Reading mutations in a minibinder against RecX

The target is the regulatory protein RecX from Bacteroidota, possibly a single domain of it.

Target sequence: MSYPRKEYGAEQPKKYWSLEAAKLKIASYCAYQDRCQKEVRTKLHEKGIHGDQAEELISEMISENFLNEERFARSFTRGKFRLKKWGRNKILQELKFKGISPNCIKSGMKEIDPEEYFKILCHVAERKWALTKETDPFKKKYKVQQYLMSRGFEMDLILEAMDVIDS

Starting binder sequence: DDDIDAIALVIKIRNAFWDIYADSPGSDPKDIAEIVKKKFSDEGGKIEDLIKELLEEDKDDDDEKEEAEIFKELLKVIANNSQ

Here is the predicted structure of the unmutated complex.
């Protein structure tokens, strides 16, 4: 092939942001989905913006309410619980990893209705039970319990949910 | 600045959507989007260019895929001025 690889060249250059364009571009990033500061810092870093310049942009996003830690905690909790069916322990672990403050985590966890939470746990348990091909009922129960724990559900609720699906 | 104001409006629309979604689990996102569209009916034209850009953007690798799909559905409803 003798002519230039047009698609290769168009897809290869990294798109670093000029400092002048960065405010609008990072604001758009925040508009697409709620973000935490760690996410915004990582995105700015990827686009060539570091140090004091990145921290100033983060501060501007906060002052404009484009970036809001409590709102992120609520949005993250709602999304992971309702869309991904994560339990509270997994959500809490991830929010801590993202550097979300304890007060904002507490606020985010209020997005989970306890009755809805137990219903979702039972649903996830029923699906996993049906999909687990273990023939020994003792081993099958253990495998399902370990799975539910890995998704962040509390053991006392898991035991209750397993009793419900057994009846 | 007009561009920053458009972004602020999109964020307000998105927040209104998710607030209603939180209160109405199991509702069709399209139905919620129509409620939000009505609430912001006089302001949709102000953000038309930004909506077009956001609909054409590729998802970030770390974006939640289902949330991104719902957000794009909202944007399509907001952009529809057939009425």

Every structure and binding outcome here comes from computation, not experiment.

Q: Taking the starting binder as the baseline, what verdict describes the predicted binding consequence of its Ile7Leu + Ile11Asn variant?

A: Decline, and a large one. In the binder's first helix, Leu7 keeps the old contacts with target Leu24, Ala27, Ser28 and Phe66 and adds Ala31. Asn11 gives up target Ala31 but hydrogen-bonds to the Asn65 backbone. Farther along, binder Ala22 and Pro25 lose target Arg82, so the helix may sit less well. Neither mutation can be singled out, and the baseline stays.

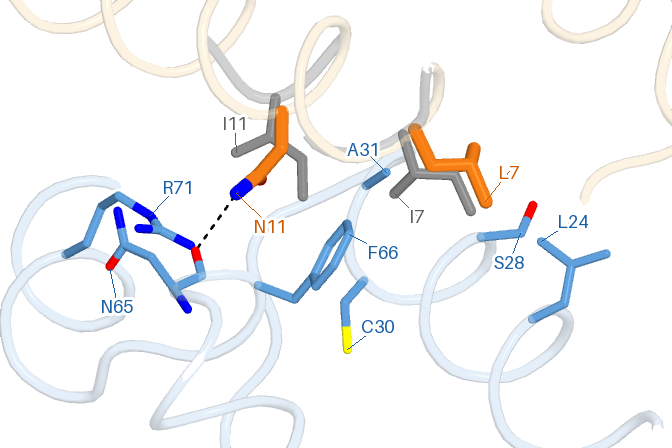
Ile7Leu + Ile11Asn near target Leu24, Ala31, Asn65 and Phe66, with old side chains gray, new ones orange and target residues blue. Here and below, any dashes link polar atoms that lie close in one sampled model; the text follows the consensus of the predictions, so the two can differ.

Q: Is predicted binding enhanced by Ile4Leu + Asn15Gln + Trp18Asn?

A: No, greatly diminished. All three first-helix positions lose contact: Leu4 leaves target Phe66, Gln15 no longer holds target Arg71, and Asn18 only grazes target Arg78, where the bulky tryptophan rested. The combined loosening probably explains the drop.

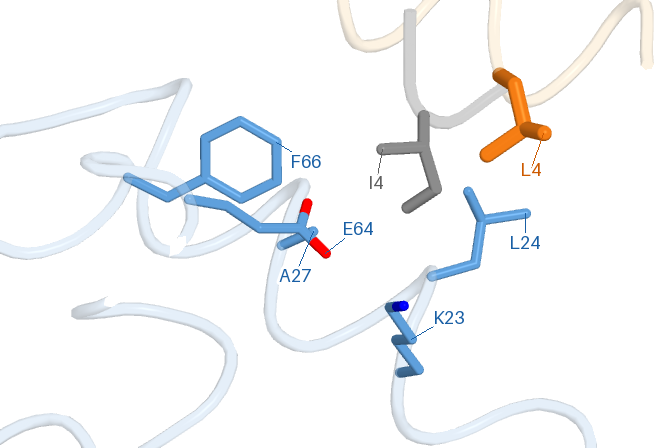
Ile4Leu near target Leu24, Ala27 and Phe66.

Q: Rate Ala8Ile + Ile70Ser for predicted binding: helps, hurts, or neutral?

A: Hurts, badly. In the baseline, binder Ala8 lies against target Phe66, and Ile70 in the third helix meets target Leu83. The variant cannot be placed reliably on the target. Crowding at position 8 or lost hydrophobic bulk at 70 could be responsible.

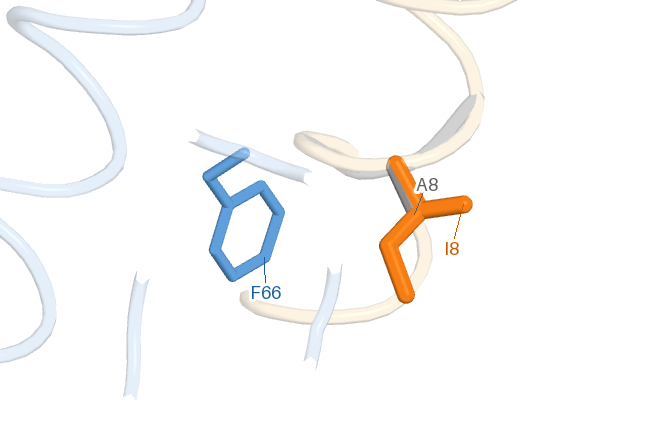
Ala8Ile beside target Phe66.

Q: In your opinion, does Asn15His + Leu50Phe + Glu64Gln push predicted affinity up or down?

A: Down. His15 still touches target Arg71, and Phe50 in the second helix gains target Ser28 and Ala31. In the loop before the third helix, however, neutral Gln64 cannot keep glutamate's salt bridge to target Lys80. That loss may outweigh the added packing.

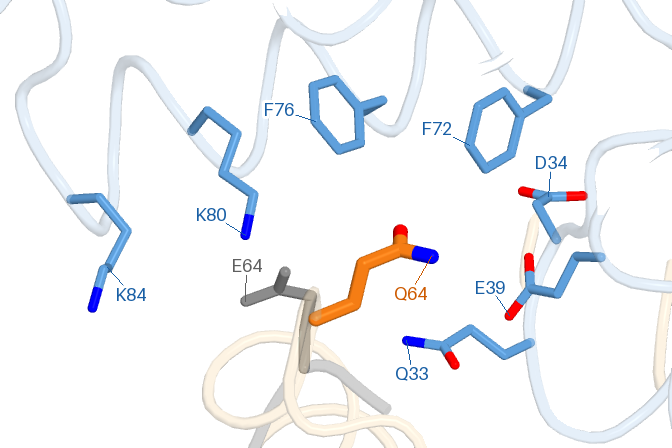
Glu64Gln near target Gln33, Phe76, Lys80 and Lys84.

Q: What verdict describes the predicted binding consequence of Trp18Asn + Lys65Leu?

A: Improvement. Binder Lys65 has no lasting target contact, whereas Leu65 nestles against target Gln33, Asp34, Phe72 and Phe76 and forms a backbone hydrogen bond to Gln33. Asn18 mostly relinquishes target Arg78. Anchoring the loop on two aromatic rings is the likely gain, though the mutations are not tested apart. This variant becomes the baseline.

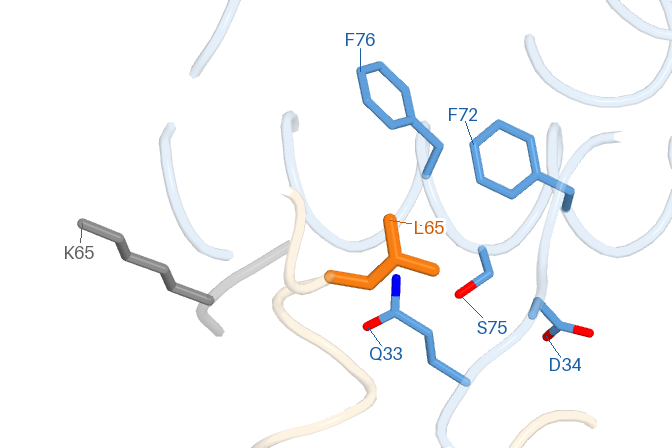
Lys65Leu near target Gln33, Phe72 and Phe76, with the old binder laid onto the new pose.

Q: Is predicted binding enhanced by Glu53Asp + Leu65Met + Glu66Asn?

A: No, sharply diminished. Binder position 53 stays clear of the target either way. Met65 loses all of leucine's steady contacts. At the start of the third helix, Asn66 drops the salt bridge to target Lys80 and only brushes Leu83. Two neighboring anchors seem to fail together.

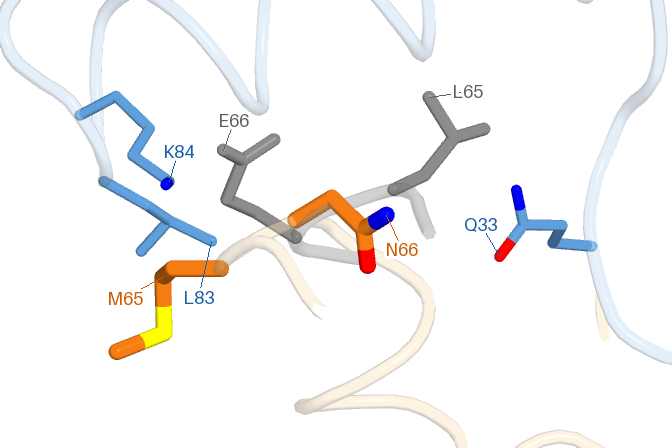
Leu65Met + Glu66Asn near target Gln33, Leu83 and Lys84, with the old binder laid onto the new pose.

Q: Rate Asp3Glu + Leu65Phe + Glu67Asp for predicted binding: helps, hurts, or neutral?

A: Hurts, by a wide margin. Glu3 preserves the contact with target Leu24. Phe65 still reaches target Phe72 and Phe76 but loses Asp34 and the hydrogen bond to Gln33. Asp67 keeps a hydrogen bond to target Ser75 but loses the Arg78 salt bridge, plausibly because it is one carbon shorter.

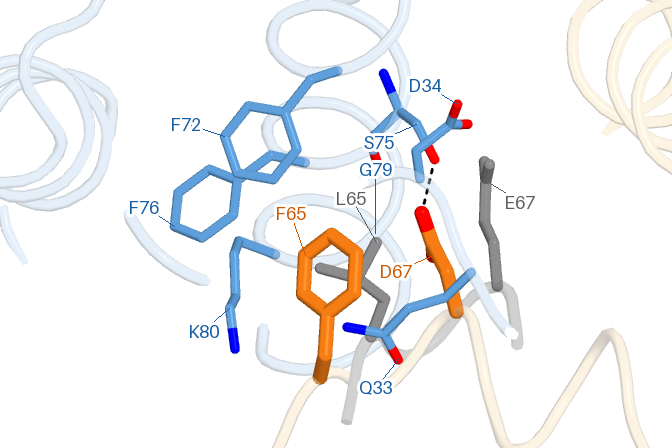
Leu65Phe + Glu67Asp near target Gln33, Phe72, Ser75 and Phe76.

Q: Would you expect Ile11Asn + Asn15Ile + Asp58Phe to push affinity up or down?

A: Up, in the prediction. Asp58, in the second helix, scarcely reaches target Tyr32, while Phe58 spreads across target Ser28, Tyr29 and Tyr32, a surface suited to an aromatic ring. Asn11 hydrogen-bonds to the target Asn65 backbone, this time keeping Ala31. Ile15 stays against target Arg71 without asparagine's hydrogen bond. Phe58 may contribute most, but all three enter the baseline together.

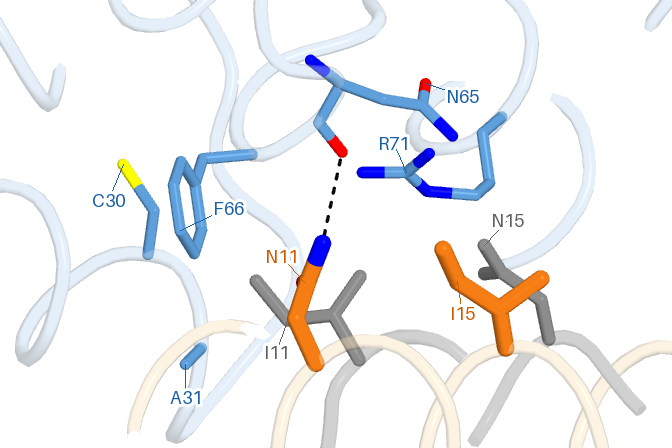
Ile11Asn + Asn15Ile near target Ala31, Asn65, Phe66 and Arg71.

Q: What is the predicted binding consequence of Lys12Arg + Leu55Ile + Glu66Ser?

A: Decline. Binder position 12 makes no steady target contact with either residue. Ile55 pulls back from target Tyr32, and Ser66 remains by target Gly79, Leu83 and Lys84 but cannot form the Lys80 salt bridge. Either loss could matter.

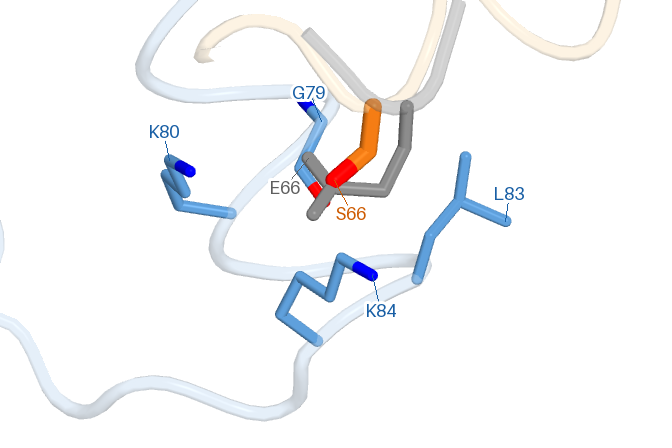
Glu66Ser near target Gly79, Lys80, Leu83 and Lys84.

Q: Is predicted binding enhanced by Lys37Ala + Lys72His?

A: Yes, enhanced. Binder position 37 lies away from the interface. In the third helix, His72 keeps lysine's contact with target Tyr32 and adds a hydrogen bond to its backbone, and binder Phe58 gains a backbone hydrogen bond to the same tyrosine. A firmer grip on Tyr32 is the likely reason. Both mutations join the baseline.

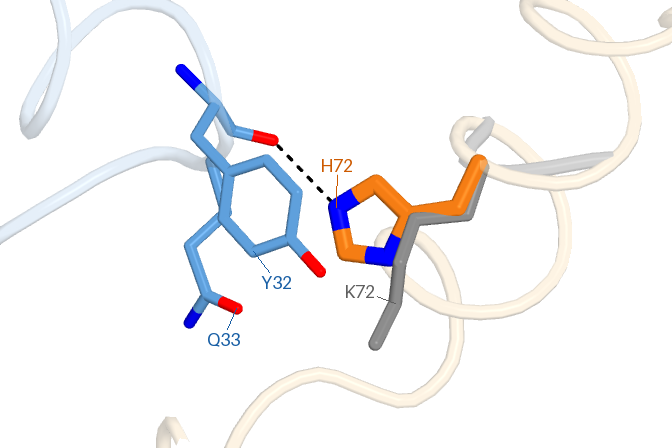
Lys72His beside target Tyr32 and Gln33.

Q: Rate Glu34Lys + Leu75Asn for predicted binding: helps, hurts, or neutral?

A: Hurts, severely. Neither binder position holds the target before or after, so direct contacts do not explain it. Elsewhere, binder Asn18 loses its hydrogen bond to target Asp34, and Pro29 leaves target Leu83. A polar residue replacing Leu75 might disturb the binder's own helix packing.

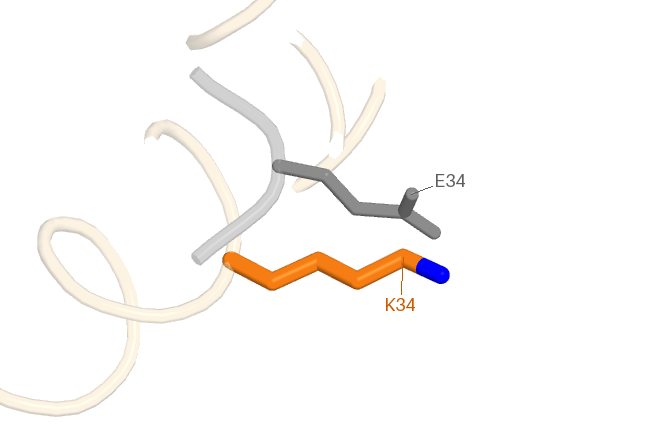
Glu34Lys, with no target residue close enough to draw.

Q: Which way do you think Glu64Pro + Leu75Asn pushes predicted affinity, up or down?

A: Down, steeply. Binder Glu64 has a backbone hydrogen bond to target Lys80 and a salt bridge to Lys98. Pro64 keeps neither, and the binder shifts on the target. Rigid, uncharged proline may suit this loop poorly, but Asn75, again without target contact, could share the blame.

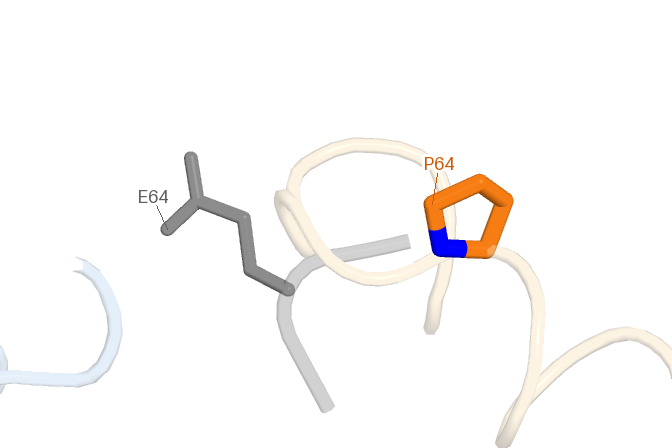
Glu64Pro, with the old binder laid onto the new pose and no target residue close enough to draw.

Q: What verdict describes the predicted binding consequence of Ala8Ile + Glu66Tyr + Glu67Asp?

A: Decline. Although larger than alanine, Ile8 makes less contact with target Phe66. Tyr66 retains only target Leu83, losing the Lys80 salt bridge, and Asp67 loses its hold on target Ser75 and Arg78. This basic stretch of the target appears to prefer long acidic side chains.

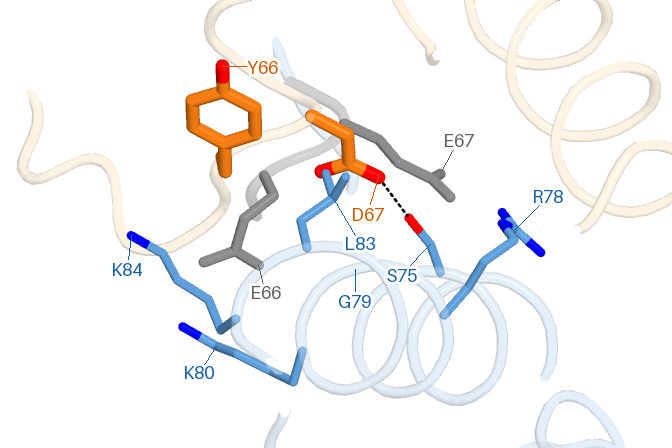
Glu66Tyr + Glu67Asp near target Ser75, Arg78, Lys80 and Leu83.

Q: Is predicted binding enhanced by Asp63Glu + Glu66Ser?

A: No, essentially unaltered. Ser66 surrenders the salt bridge to target Lys80 and most of glutamate's packing. Meanwhile the loop's Glu63 forms salt bridges to target Lys80 and Lys84, where aspartate only skimmed target Gln33. One acid seems to stand in for the other. The baseline is unchanged.

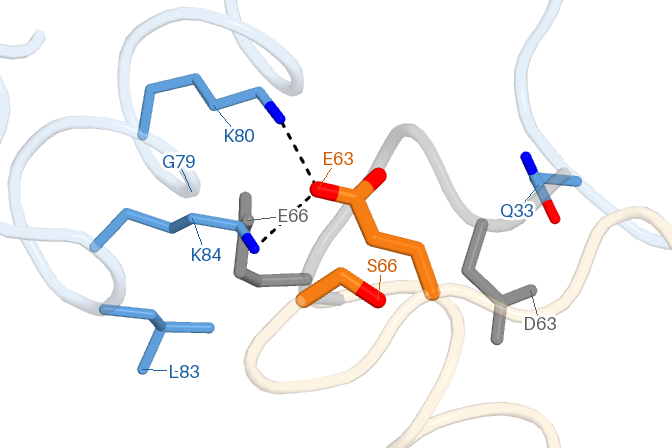
Asp63Glu + Glu66Ser near target Gln33, Lys80, Leu83 and Lys84.

Q: Rate Arg14Leu + Phe58Tyr for predicted binding: helps, hurts, or neutral?

A: Hurts, heavily, and no trustworthy pose emerges. Binder Arg14 hydrogen-bonds to the backbones of target Cys30 and Ala31 and forms a salt bridge with Asp34. A leucine side chain can do none of that, making it the likelier cause, although the added hydroxyl at 58 may also fit poorly by target Tyr29 and Tyr32.

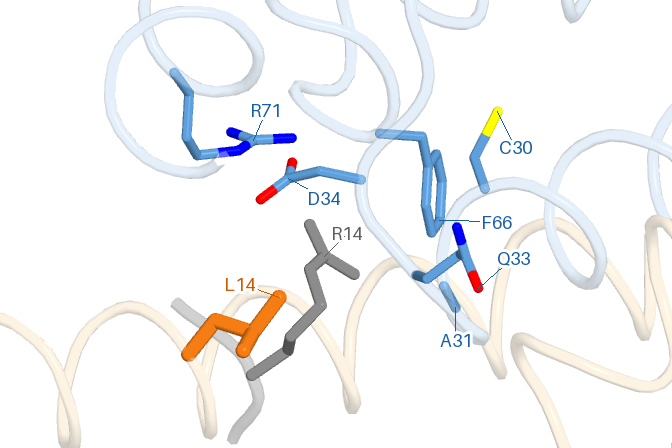
Arg14Leu near target Cys30, Ala31 and Asp34, with the variant laid onto the baseline's pose.

Q: What is your view: does Pro29Glu + Glu64Lys push predicted affinity up or down?

A: Down. Binder Glu29 largely loses proline's contact with target Leu83. Lys64 gives up the links to target Lys80 and Lys98 and only grazes Tyr32 and Gln33. A positive charge is probably unwelcome near those lysines.

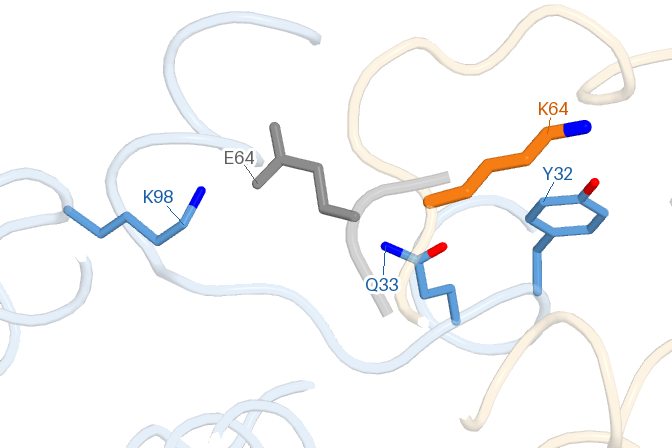
Glu64Lys with target Tyr32, Gln33 and Lys98.

Q: Describe the predicted binding consequence of Ala22Phe + Glu57Asp.

A: Decline. Phe22 keeps alanine's contacts with target Arg78 and Arg82 and adds Gly79, but neighboring binder Tyr21 loses Arg82. The shorter Asp57 also loses the salt bridge to target Lys25. The extra ring apparently does not repay those losses, and the baseline stays.

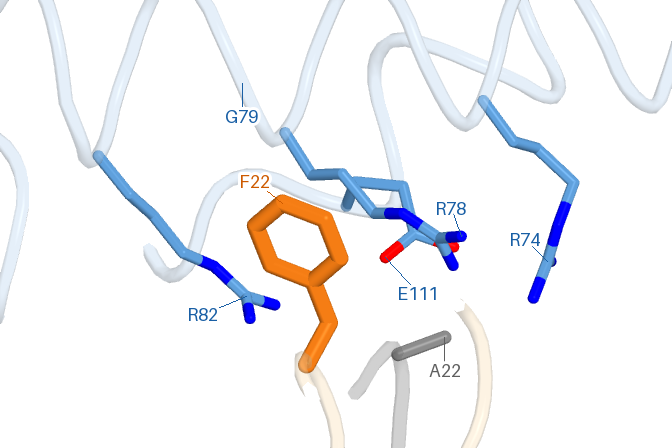
Ala22Phe near target Arg78, Gly79 and Arg82.

The best design overall carries Ile11Asn + Asn15Ile + Trp18Asn + Lys37Ala + Asp58Phe + Lys65Leu + Lys72His. It is predicted to bind far better than the starting binder, with a confidently modelled interface.

Final binder sequence: DDDIDAIALVNKIRIAFNDIYADSPGSDPKDIAEIVAKKFSDEGGKIEDLIKELLEEFKDDDDELEEAEIFHELLKVIANNSQ

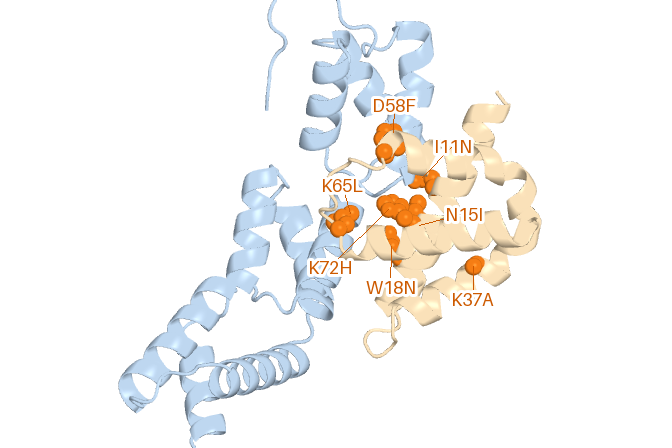
The whole final complex, with the target pale blue, the binder pale orange and side chains that differ from the start as orange spheres.

The predictions favor a first helix that lays Ile4, Ile7 and a small Ala8 on the target's hydrophobic patch around Leu24 and Phe66, with Asn11 reaching the target Asn65 backbone and Arg14 tied to target Cys30, Ala31 and Asp34. They favor Phe58 and His72 around target Tyr32, and Leu65 against target Phe72 and Phe76. The target's basic residues call for glutamates: binder 57 for Lys25, 64 for Lys98, 66 (or perhaps 63) for Lys80, and 67 for Arg78.

Since every variant combines mutations, the cautions are inferences. The predictions argue against shortening or neutralizing those glutamates without a replacement, putting lysine or proline at binder 64, enlarging Ala8, and trading away Arg14 or Leu65. They also disfavor asparagine at binder 75, even though that position makes no steady contact with the target.